# Reading a Mixed Surface: Binder Mutations Against PriA

The target is the primosome assembly protein PriA from Streptomyces, possibly just one domain of it. The site poses a mixed chemical problem. Its strands offer greasy and aromatic surface (V76, V95, W104, V105), but positive charges (R12, K103, R110) sit among them, and a nearby loop adds polar H30 and S31 and acidic D32. A binder must cover the greasy part without leaving the charged and polar groups poorly matched.

The binder is a 67-residue, three-helix miniprotein. The structures and binding effects described here are plausible, but they are computed, not measured. "The template" means the best design so far, and each variant is compared with it.

Target sequence: MPYIAWHPRTRRPLVVLTRSGAGARVRLVHSDTPFEVPVPELQHYPWAADPHAPPGFVAVLLDTPHAVREGDWVVVVGCARRVRAQAACSAGSRVLELEGYGKWVLAAPRVAYRRPSAGGRAP

Starting binder, the first template: NSENMKIYRRAMRILRRMLRNGFSKDFLRELHKELKKIYRKSEVSDSDSIIIQILIIAIEDVLEEYQ

In silico complex, binder last:
């Protein structure tokens, strides 16, 4: 699992590559292009409380195409969008039907939001 | 990794190299606009439709990269 920090100023999770003094070398989850962010601008990533997540949803990392589930929310073009349906495409990829966007190929790692399956069914 | 993930990564590398080598973001915005027109016409095969979707997604991702 990569080290992920929260960047409140841009409201995005960032993969932390290195830290040196007051600066950090980071990248977006789907990107391999590094850039610099001042360390004080980074916070611990709130996996259970991501601001883009629907209430009661936790953030998960989709690092392979088969990790996605219907009902997950995927951030595309700055907006969380619900996965309404999915189908396999060639070579084991996924084509998602995202509400408010249309068809979308899951071709890179993404943060998604998922309702925990183990919600409070204790007596 | 899937073949589509390989195509996406290759597209991302090419697009970033184009920007580093002096192509404008406006050129990529025009390319994105043209690809969306082709995709909407539904005149392409199912396999070509997926490749076009991957290119559209890669352009969107490159244009949104932090810099």
């Amino acid at each position: 699992m990569p080290y992920i920090a929260w960047h409140p100023r841009t409201r995005r999770p960032l993969v932390v590559l290195t830290r040196s003094g007051a600066g950090a070398r980071v990248r977006l989850v789907h990107s391999d292009t590094p850039f610099e962010v001042p360390v004080p601008e980074l916070q611990h990533y709130p996996w259970a409380a991501d601001p883009h997540a629907p209430p009661g949803f936790v953030a998960v990392l989709l690092d392979t195409p088969h990790a996605v589930r219907e009902g997950d929310w995927v951030v595309v073009v700055g907006c969380a969008r619900r996965v309404r349906a999915q189908a396999a495409c060639s070579a084991g990829s996924r084509v998602l039907e995202l509400e408010g966007y249309g068809k979308w190929v899951l071709a890179a790692p993404r943060v998604a939001y998922r309702r925990p399956s183990a919600g409070g069914r204790a007596p | 990794n899937s073949e589509n993930m390989k195509i996406y990564r290759r597209a991302m590398r090419i697009l970033r190299r184009m920007l580093r080598n002096g192509f404008s973001k406006d050129f990529l915005r025009e390319l994105h606009k043209e690809l969306k027109k082709i995709y909407r016409k539904s005149e392409v095969s199912d396999s070509d439709s997926i490749i076009i979707q991957i290119l559209i997604i890669a352009i969107e991702d490159v244009l949104e990269e932090y810099q």

## 1. N4H, helix 1

Is N4H a gain-of-affinity substitution? N4 lies near the start of the binder's first helix. The starting design has no dependable modelled pose, so the old residue's contacts are unknown.

Result: Yes, predicted affinity improves, and H4 enters the template. H4 now rests against the target's A91 and S93 and hydrogen-bonds to S93. Histidine probably suits this spot because its flat ring can pack while its nitrogens remain polar.

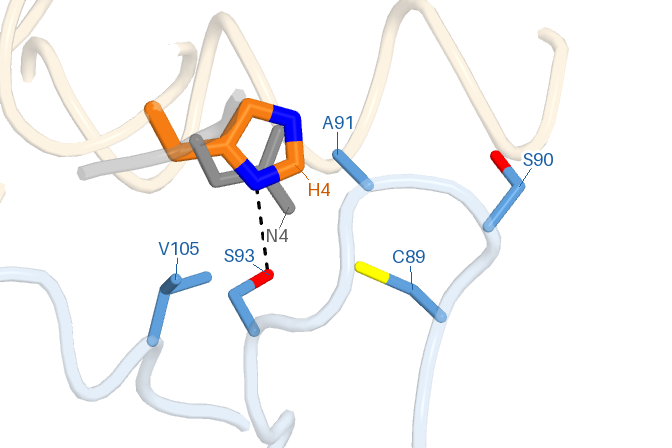
Close-up of N4H, with the old side chain in gray, the new one in orange and target residues, including A91 and S93, in blue. Only one of the repeated predictions is pictured each time, with dashes for its possible hydrogen bonds; the discussion ignores those that don't recur across predictions.

## 2. E60P, helix 3

Explain how E60P changes binding to the target. In the template, E60 packs against the target's V77 and hydrogen-bonds to Y101.

Result: It is predicted to erode binding severely, so E60 stays. The variant has no reliable modelled interface. Proline fits poorly inside a helix and has no polar side chain to replace the glutamate, which likely accounts for the loss.

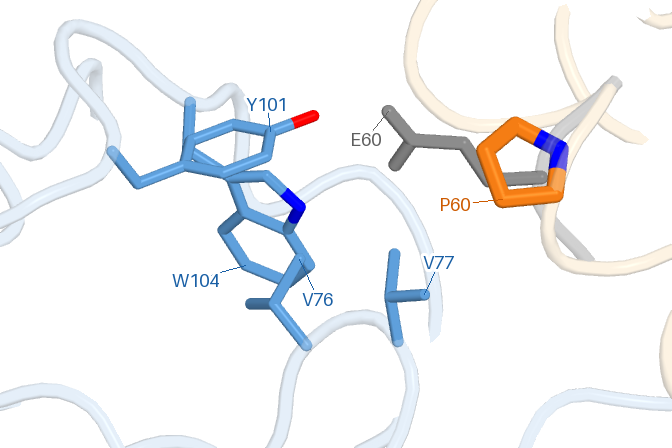
Close-up of E60P, with the variant laid onto the earlier design's pose, near target residues V77 and Y101.

## 3. E64P, helix 3

Does E64P weaken binding? E64 sits one helical turn beyond E60 and makes only slight contact with the target's R12.

Result: Yes, by a wide margin in the prediction, and the template is unchanged. No trustworthy pose remains. With so little contact to lose, the likelier problem is the helix itself, which proline tends to disrupt.

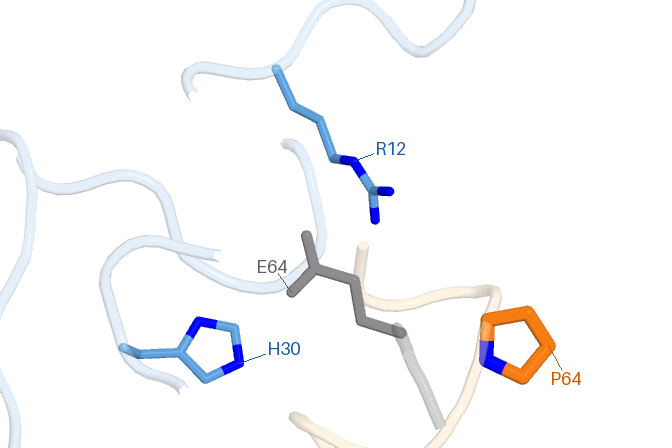
Close-up of E64P, with the variant laid onto the earlier design's pose, near target residues R12 and H30.

## 4. E60F, helix 3

Say we engineered E60F into the binder. Gain, loss, or no real change in binding? The glutamate being replaced packs on the target's V77 and hydrogen-bonds to Y101.

Result: A large predicted loss, and E60 is kept. The model finds no dependable pose for F60. Phenylalanine could in principle cover V77, but it has neither the charge nor the hydrogen-bonding ability of glutamate, a likely handicap here.

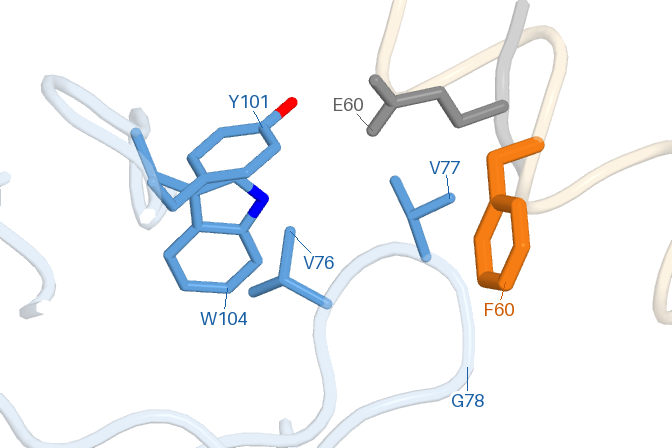
Close-up of E60F near target residues V77, Y101 and W104.

## 5. E60Q, helix 3

Does E60Q reduce the binder's affinity for the target? This mutation keeps roughly the size and polarity of E60, which touches V77 and hydrogen-bonds to Y101, but removes its negative charge.

Result: Yes, predicted affinity falls sharply, and the template stands. Again no firm interface is modelled. Since glutamine can still hydrogen-bond, the missing charge is the natural suspect, though the contacts alone don't prove it.

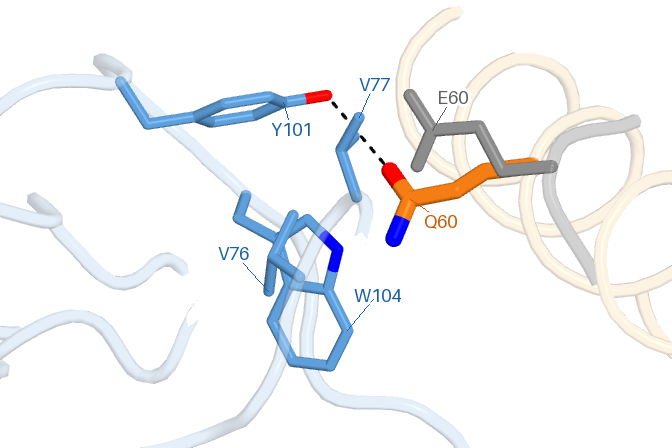
Close-up of E60Q near target residues V77 and Y101.

## 6. K36Y, helix 2

Is K36Y a gain-of-affinity substitution? K36, on the binder's middle helix, only grazes the target's Y101.

Result: Yes, predicted affinity improves, and Y36 joins the template. Y36 itself makes just light contact with V77. Elsewhere, M5 and I54 now pack on A107 and E65 hydrogen-bonds to H30, while R16 loses hydrogen bonds to S31 and T33, and I50 leaves C89. The tyrosine's own contacts don't explain the gain; it may come from this wider rearrangement.

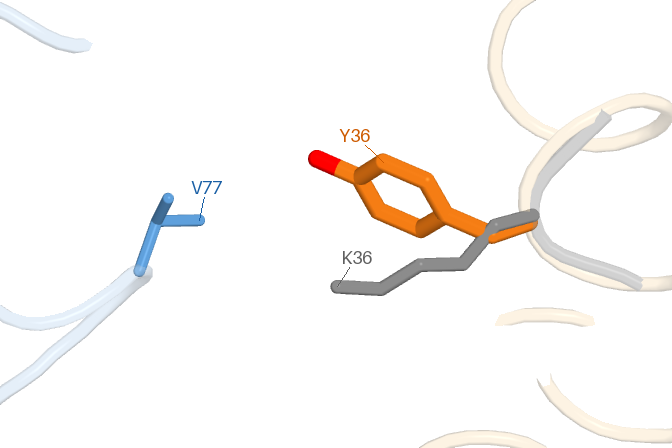
Close-up of K36Y, with the old binder laid onto the new pose, near target residue V77.

## 7. N1S/E3D/E64Q/E65S, N-terminus and helix 3

Explain how N1S/E3D/E64Q/E65S changes binding to the target. N1 has no steady contact. E3 packs on the target's A91 and pairs with it backbone to backbone. E64 hydrogen-bonds to H30, while E65 packs on L28 and H30 and also hydrogen-bonds to H30.

Result: It is expected to erode binding heavily, and none of the four mutations is carried forward. The modelled interface is no longer dependable. Two acidic side chains near H30 are gone, a plausible cause, but the mutations came together and can't be judged singly.

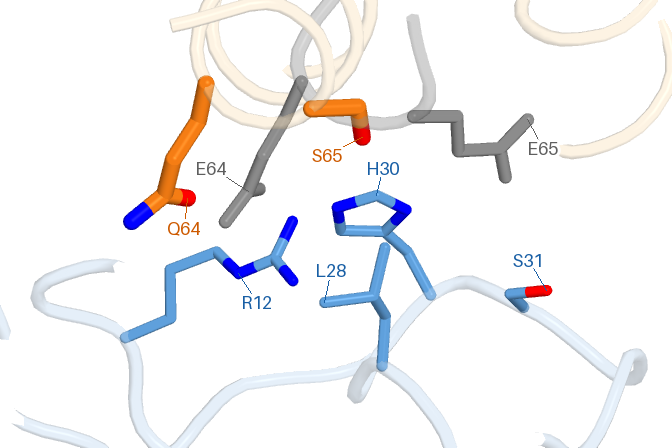
Close-up of E64Q and E65S near target residues R12, L28, H30 and S31.

## 8. D61T, helix 3

Does D61T weaken binding? D61 packs against the target's H30 and forms a salt bridge with R110.

Result: Yes, the model predicts a large drop, and D61 remains. No reliable pose is left. Threonine is uncharged, so it can't form a salt bridge with R110, which probably matters most.

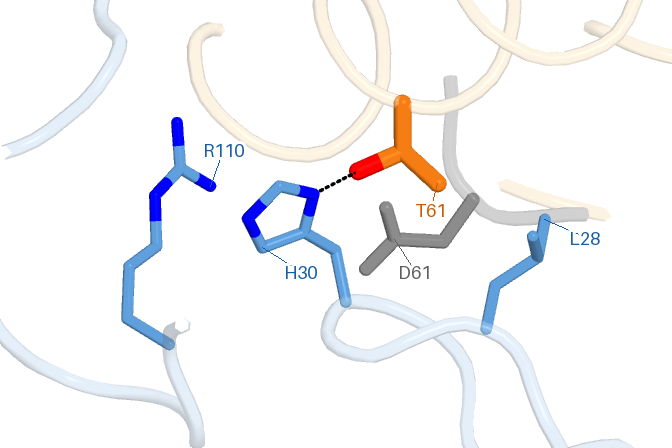
Close-up of D61T near target residues H30 and R110.

## 9. E3S/M12Y/I50V/I57V, helices 1 and 3

Say we engineered E3S/M12Y/I50V/I57V into the binder. Gain, loss, or no real change in binding? E3 packs on the target's A91 and pairs with its backbone. M12 brushes H30, I50 packs on V105, and I57 packs on W104.

Result: A predicted gain, and all four mutations enter the template. S3 keeps the backbone pairing, and V50 still packs on V105. Y12 now packs on H30 and hydrogen-bonds to it, while V57 touches W104, A108 and R110 only lightly. R16 also gains a salt bridge with D32, and E65 trades its H30 contacts for a hydrogen bond to S31. Tyrosine's polar ring may suit H30, but the gain belongs to the set.

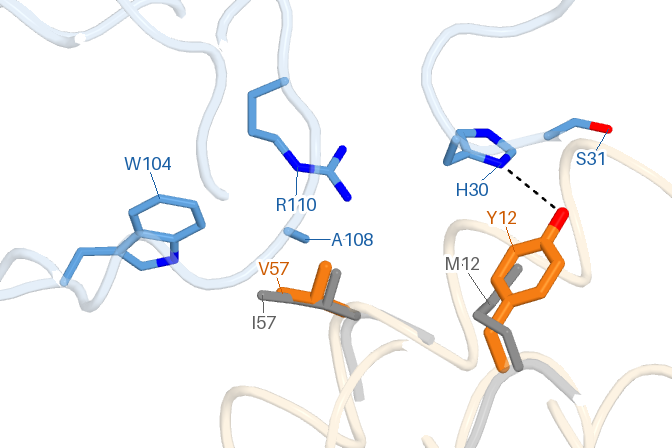
Close-up of M12Y and I57V near target residues H30, S31, W104, A108 and R110.

## 10. E65Q, helix 3

Does E65Q reduce the binder's affinity for the target? E65 packs on the target's L28 and hydrogen-bonds to S31.

Result: Yes, predicted affinity drops greatly, and E65 stays. Q65 still packs on L28 but loses the bond to S31. Farther away, S3 loses its backbone pairing with A91 and R16 its salt bridge with D32, although M5 gains packing on A108. Loss of the negative charge is the likely trigger, since the two side chains are otherwise similar.

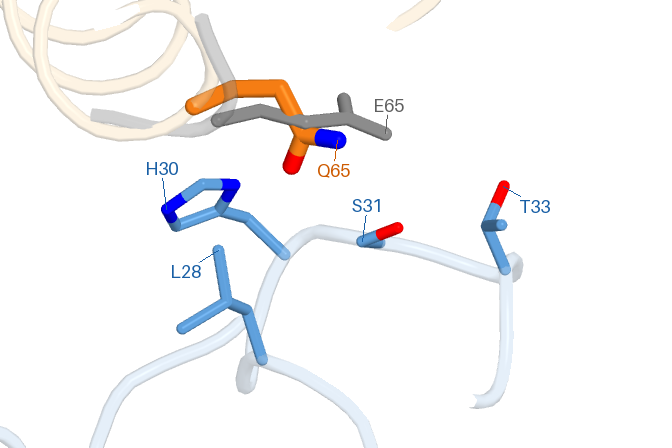
Close-up of E65Q near target residues L28, H30 and S31.

## 11. Q53R, helix 3

Is Q53R a gain-of-affinity substitution? Q53 packs on the target's W104 and V105, and its side chain hydrogen-bonds to the backbone of V105.

Result: No, it is predicted to reduce affinity, plainly though less drastically than E65Q, and Q53 is kept. R53 only skims W104 and V105, and S2 no longer packs on G92. A charged side chain is probably a poor partner for this greasy patch.

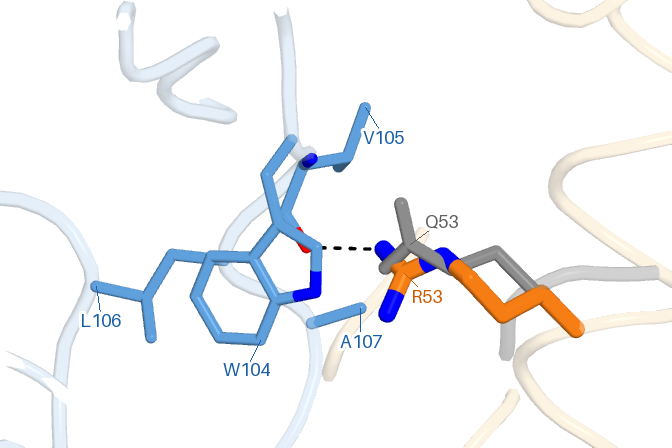
Close-up of Q53R near target residues W104 and V105.

## 12. D61Q, helix 3

Explain how D61Q changes binding to the target. D61 still packs on the target's H30 and holds R110 in a salt bridge.

Result: It is predicted to erode binding strongly, so the template keeps D61. The pose is no longer dependable. Glutamine is polar but neutral, and like threonine it can't supply the charge that R110 seems to need.

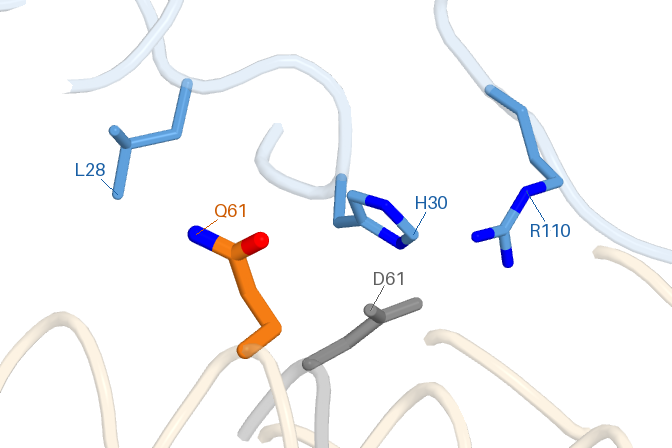
Close-up of D61Q near target residues H30 and R110.

## 13. Q53L, helix 3

Does Q53L weaken binding? Q53 packs on the target's W104 and V105 and hydrogen-bonds to the backbone of V105.

Result: No, it is predicted to strengthen it, and L53 enters the template. L53 gives up the hydrogen bond but packs on V95, K103 and V105. The whole pose shifts: M5 moves from P65 to P109, R13 forms a salt bridge with D32, and Y36 packs on Y101, while contacts from S2 to G92 and S3 to A91 are lost. A greasy side chain probably fits this patch better, though the shift may share the credit.

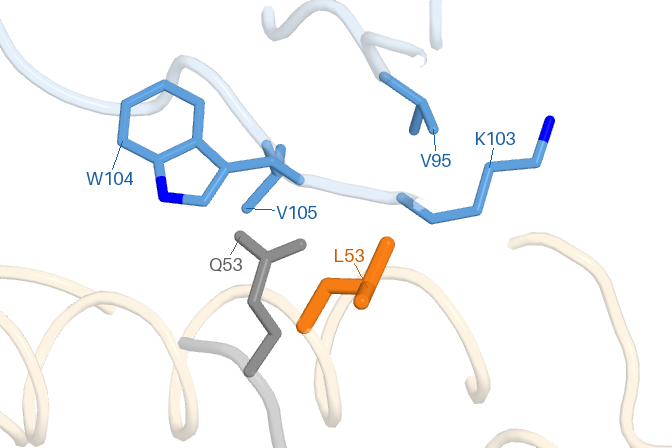
Close-up of Q53L near target residues V95, K103, W104 and V105.

## 14. S2K/R9L/Y36F/L53E, all three helices and the N-terminus

Say we engineered S2K/R9L/Y36F/L53E into the binder. Gain, loss, or no real change in binding? S2 hydrogen-bonds to the backbone of the target's A91, and R9 packs on D32. Y36 packs on Y101 and hydrogen-bonds to the backbone of K103, while L53 covers V95, K103 and V105.

Result: A large predicted loss, and all four mutations are dropped. No firm interface survives. Putting a charge at position 53 and removing one at position 9 could both hurt, but the set doesn't reveal which mutation matters.

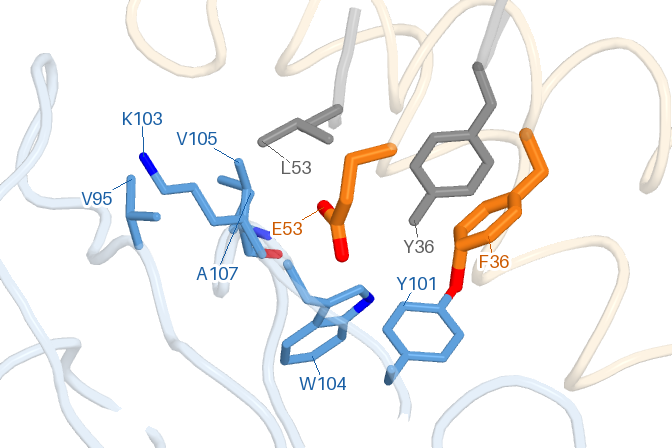
Close-up of Y36F and L53E near target residues V95, Y101, K103 and V105.

## 15. H4N, helix 1

Does H4N reduce the binder's affinity for the target? This reverses the first mutation. H4 packs on the target's A91 and S93 and hydrogen-bonds to S93.

Result: Yes, predicted affinity falls steeply, and H4 stays. N4 keeps the hydrogen bond to S93 but loses the packing. The ring's surface therefore appears to matter, beyond the polar contact.

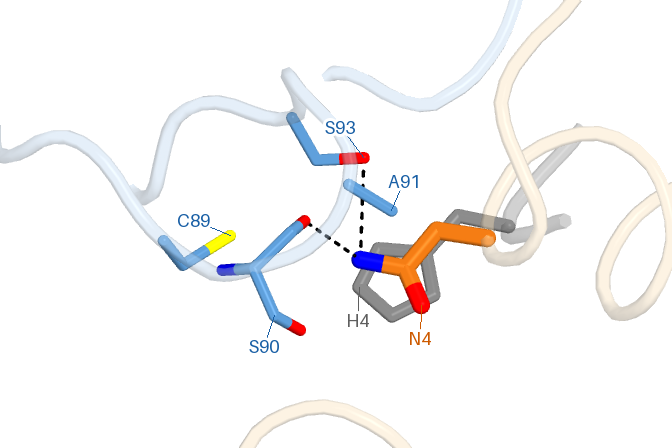
Close-up of H4N near target residues A91 and S93.

## 16. E64K, helix 3

Is E64K a gain-of-affinity substitution? E64 now meets the target's R12 through a hydrogen bond from its own backbone.

Result: No, it is predicted to reduce affinity severely, and the template holds. K64 has no steady contact with the target. A positive side chain close to R12 probably invites repulsion.

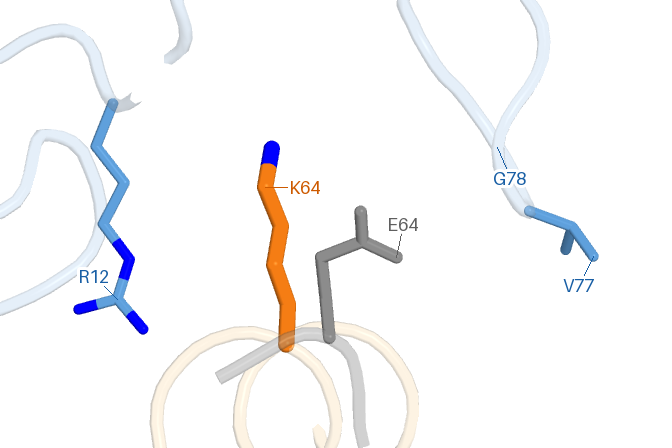
Close-up of E64K near target residues R12, V77 and G78.

## 17. M5A, helix 1

Explain how M5A changes binding to the target. M5 packs on the target's P109.

Result: It is predicted to erode binding badly, and M5 is retained. A5 merely grazes A107. Y12 and D61 lose their packing on H30, and R13 its salt bridge with D32. Alanine is probably too small to fill the space methionine occupies.

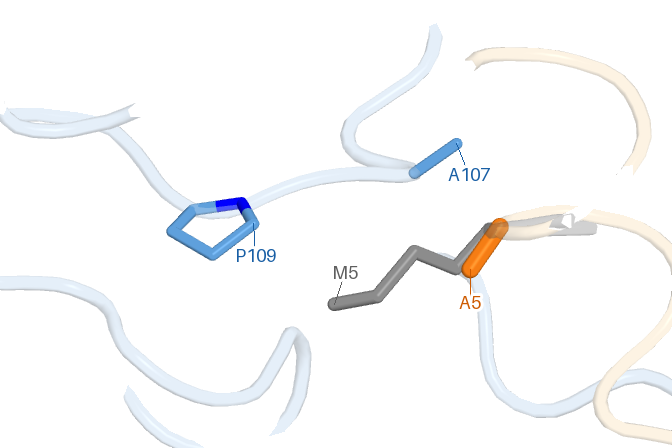
Close-up of M5A near target residues A107 and P109.

## The best design and what this target wants

The best design overall is the template reached with Q53L, which combines N4H, K36Y, E3S/M12Y/I50V/I57V and Q53L. It is predicted to bind far better than the starting binder.

Final binder sequence: NSSHMKIYRRAYRILRRMLRNGFSKDFLRELHKELYKIYRKSEVSDSDSVIILILIVAIEDVLEEYQ

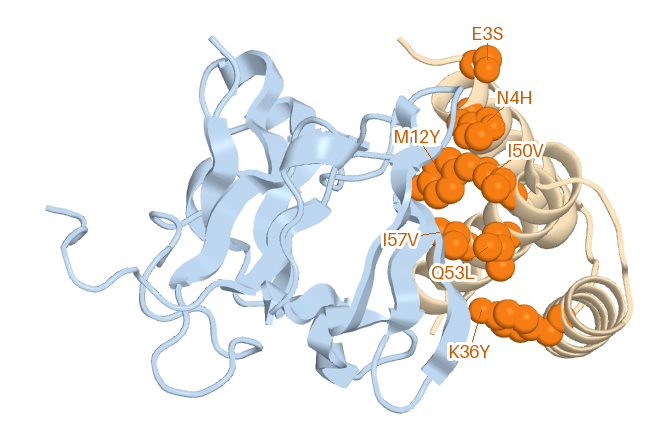
The whole final complex, with the target in pale blue, the binder in pale orange and the side chains that differ from the start as orange spheres.

The predictions favor a third helix that is acidic along one stretch and greasy along another. Positions 60, 61 and 65 want negative side chains: E60 meets V77, Y101 and W104, D61 pairs with R110, and E65 packs on L28. Even neutral glutamine costs dearly at each. Position 64 should keep its glutamate, or at least avoid lysine and proline. Position 53 favors leucine over glutamine, and arginine is worse than either; glutamate there failed only as part of a set. V50 and V57 complete the greasy face, though their own contribution is untested.

On helix 1, position 4 wants a ring that packs as well as hydrogen-bonds, and position 5 a long greasy side chain to reach P109. Y12 beside H30 is promising but was never isolated. On helix 2, tyrosine is favored over lysine at position 36, where it finally packs on Y101 and bonds to the backbone of K103.

What to avoid, then, is proline within helix 3, loss of its acidic charges, added positive charge near R12 or the greasy strands, and small side chains where M5 fills space.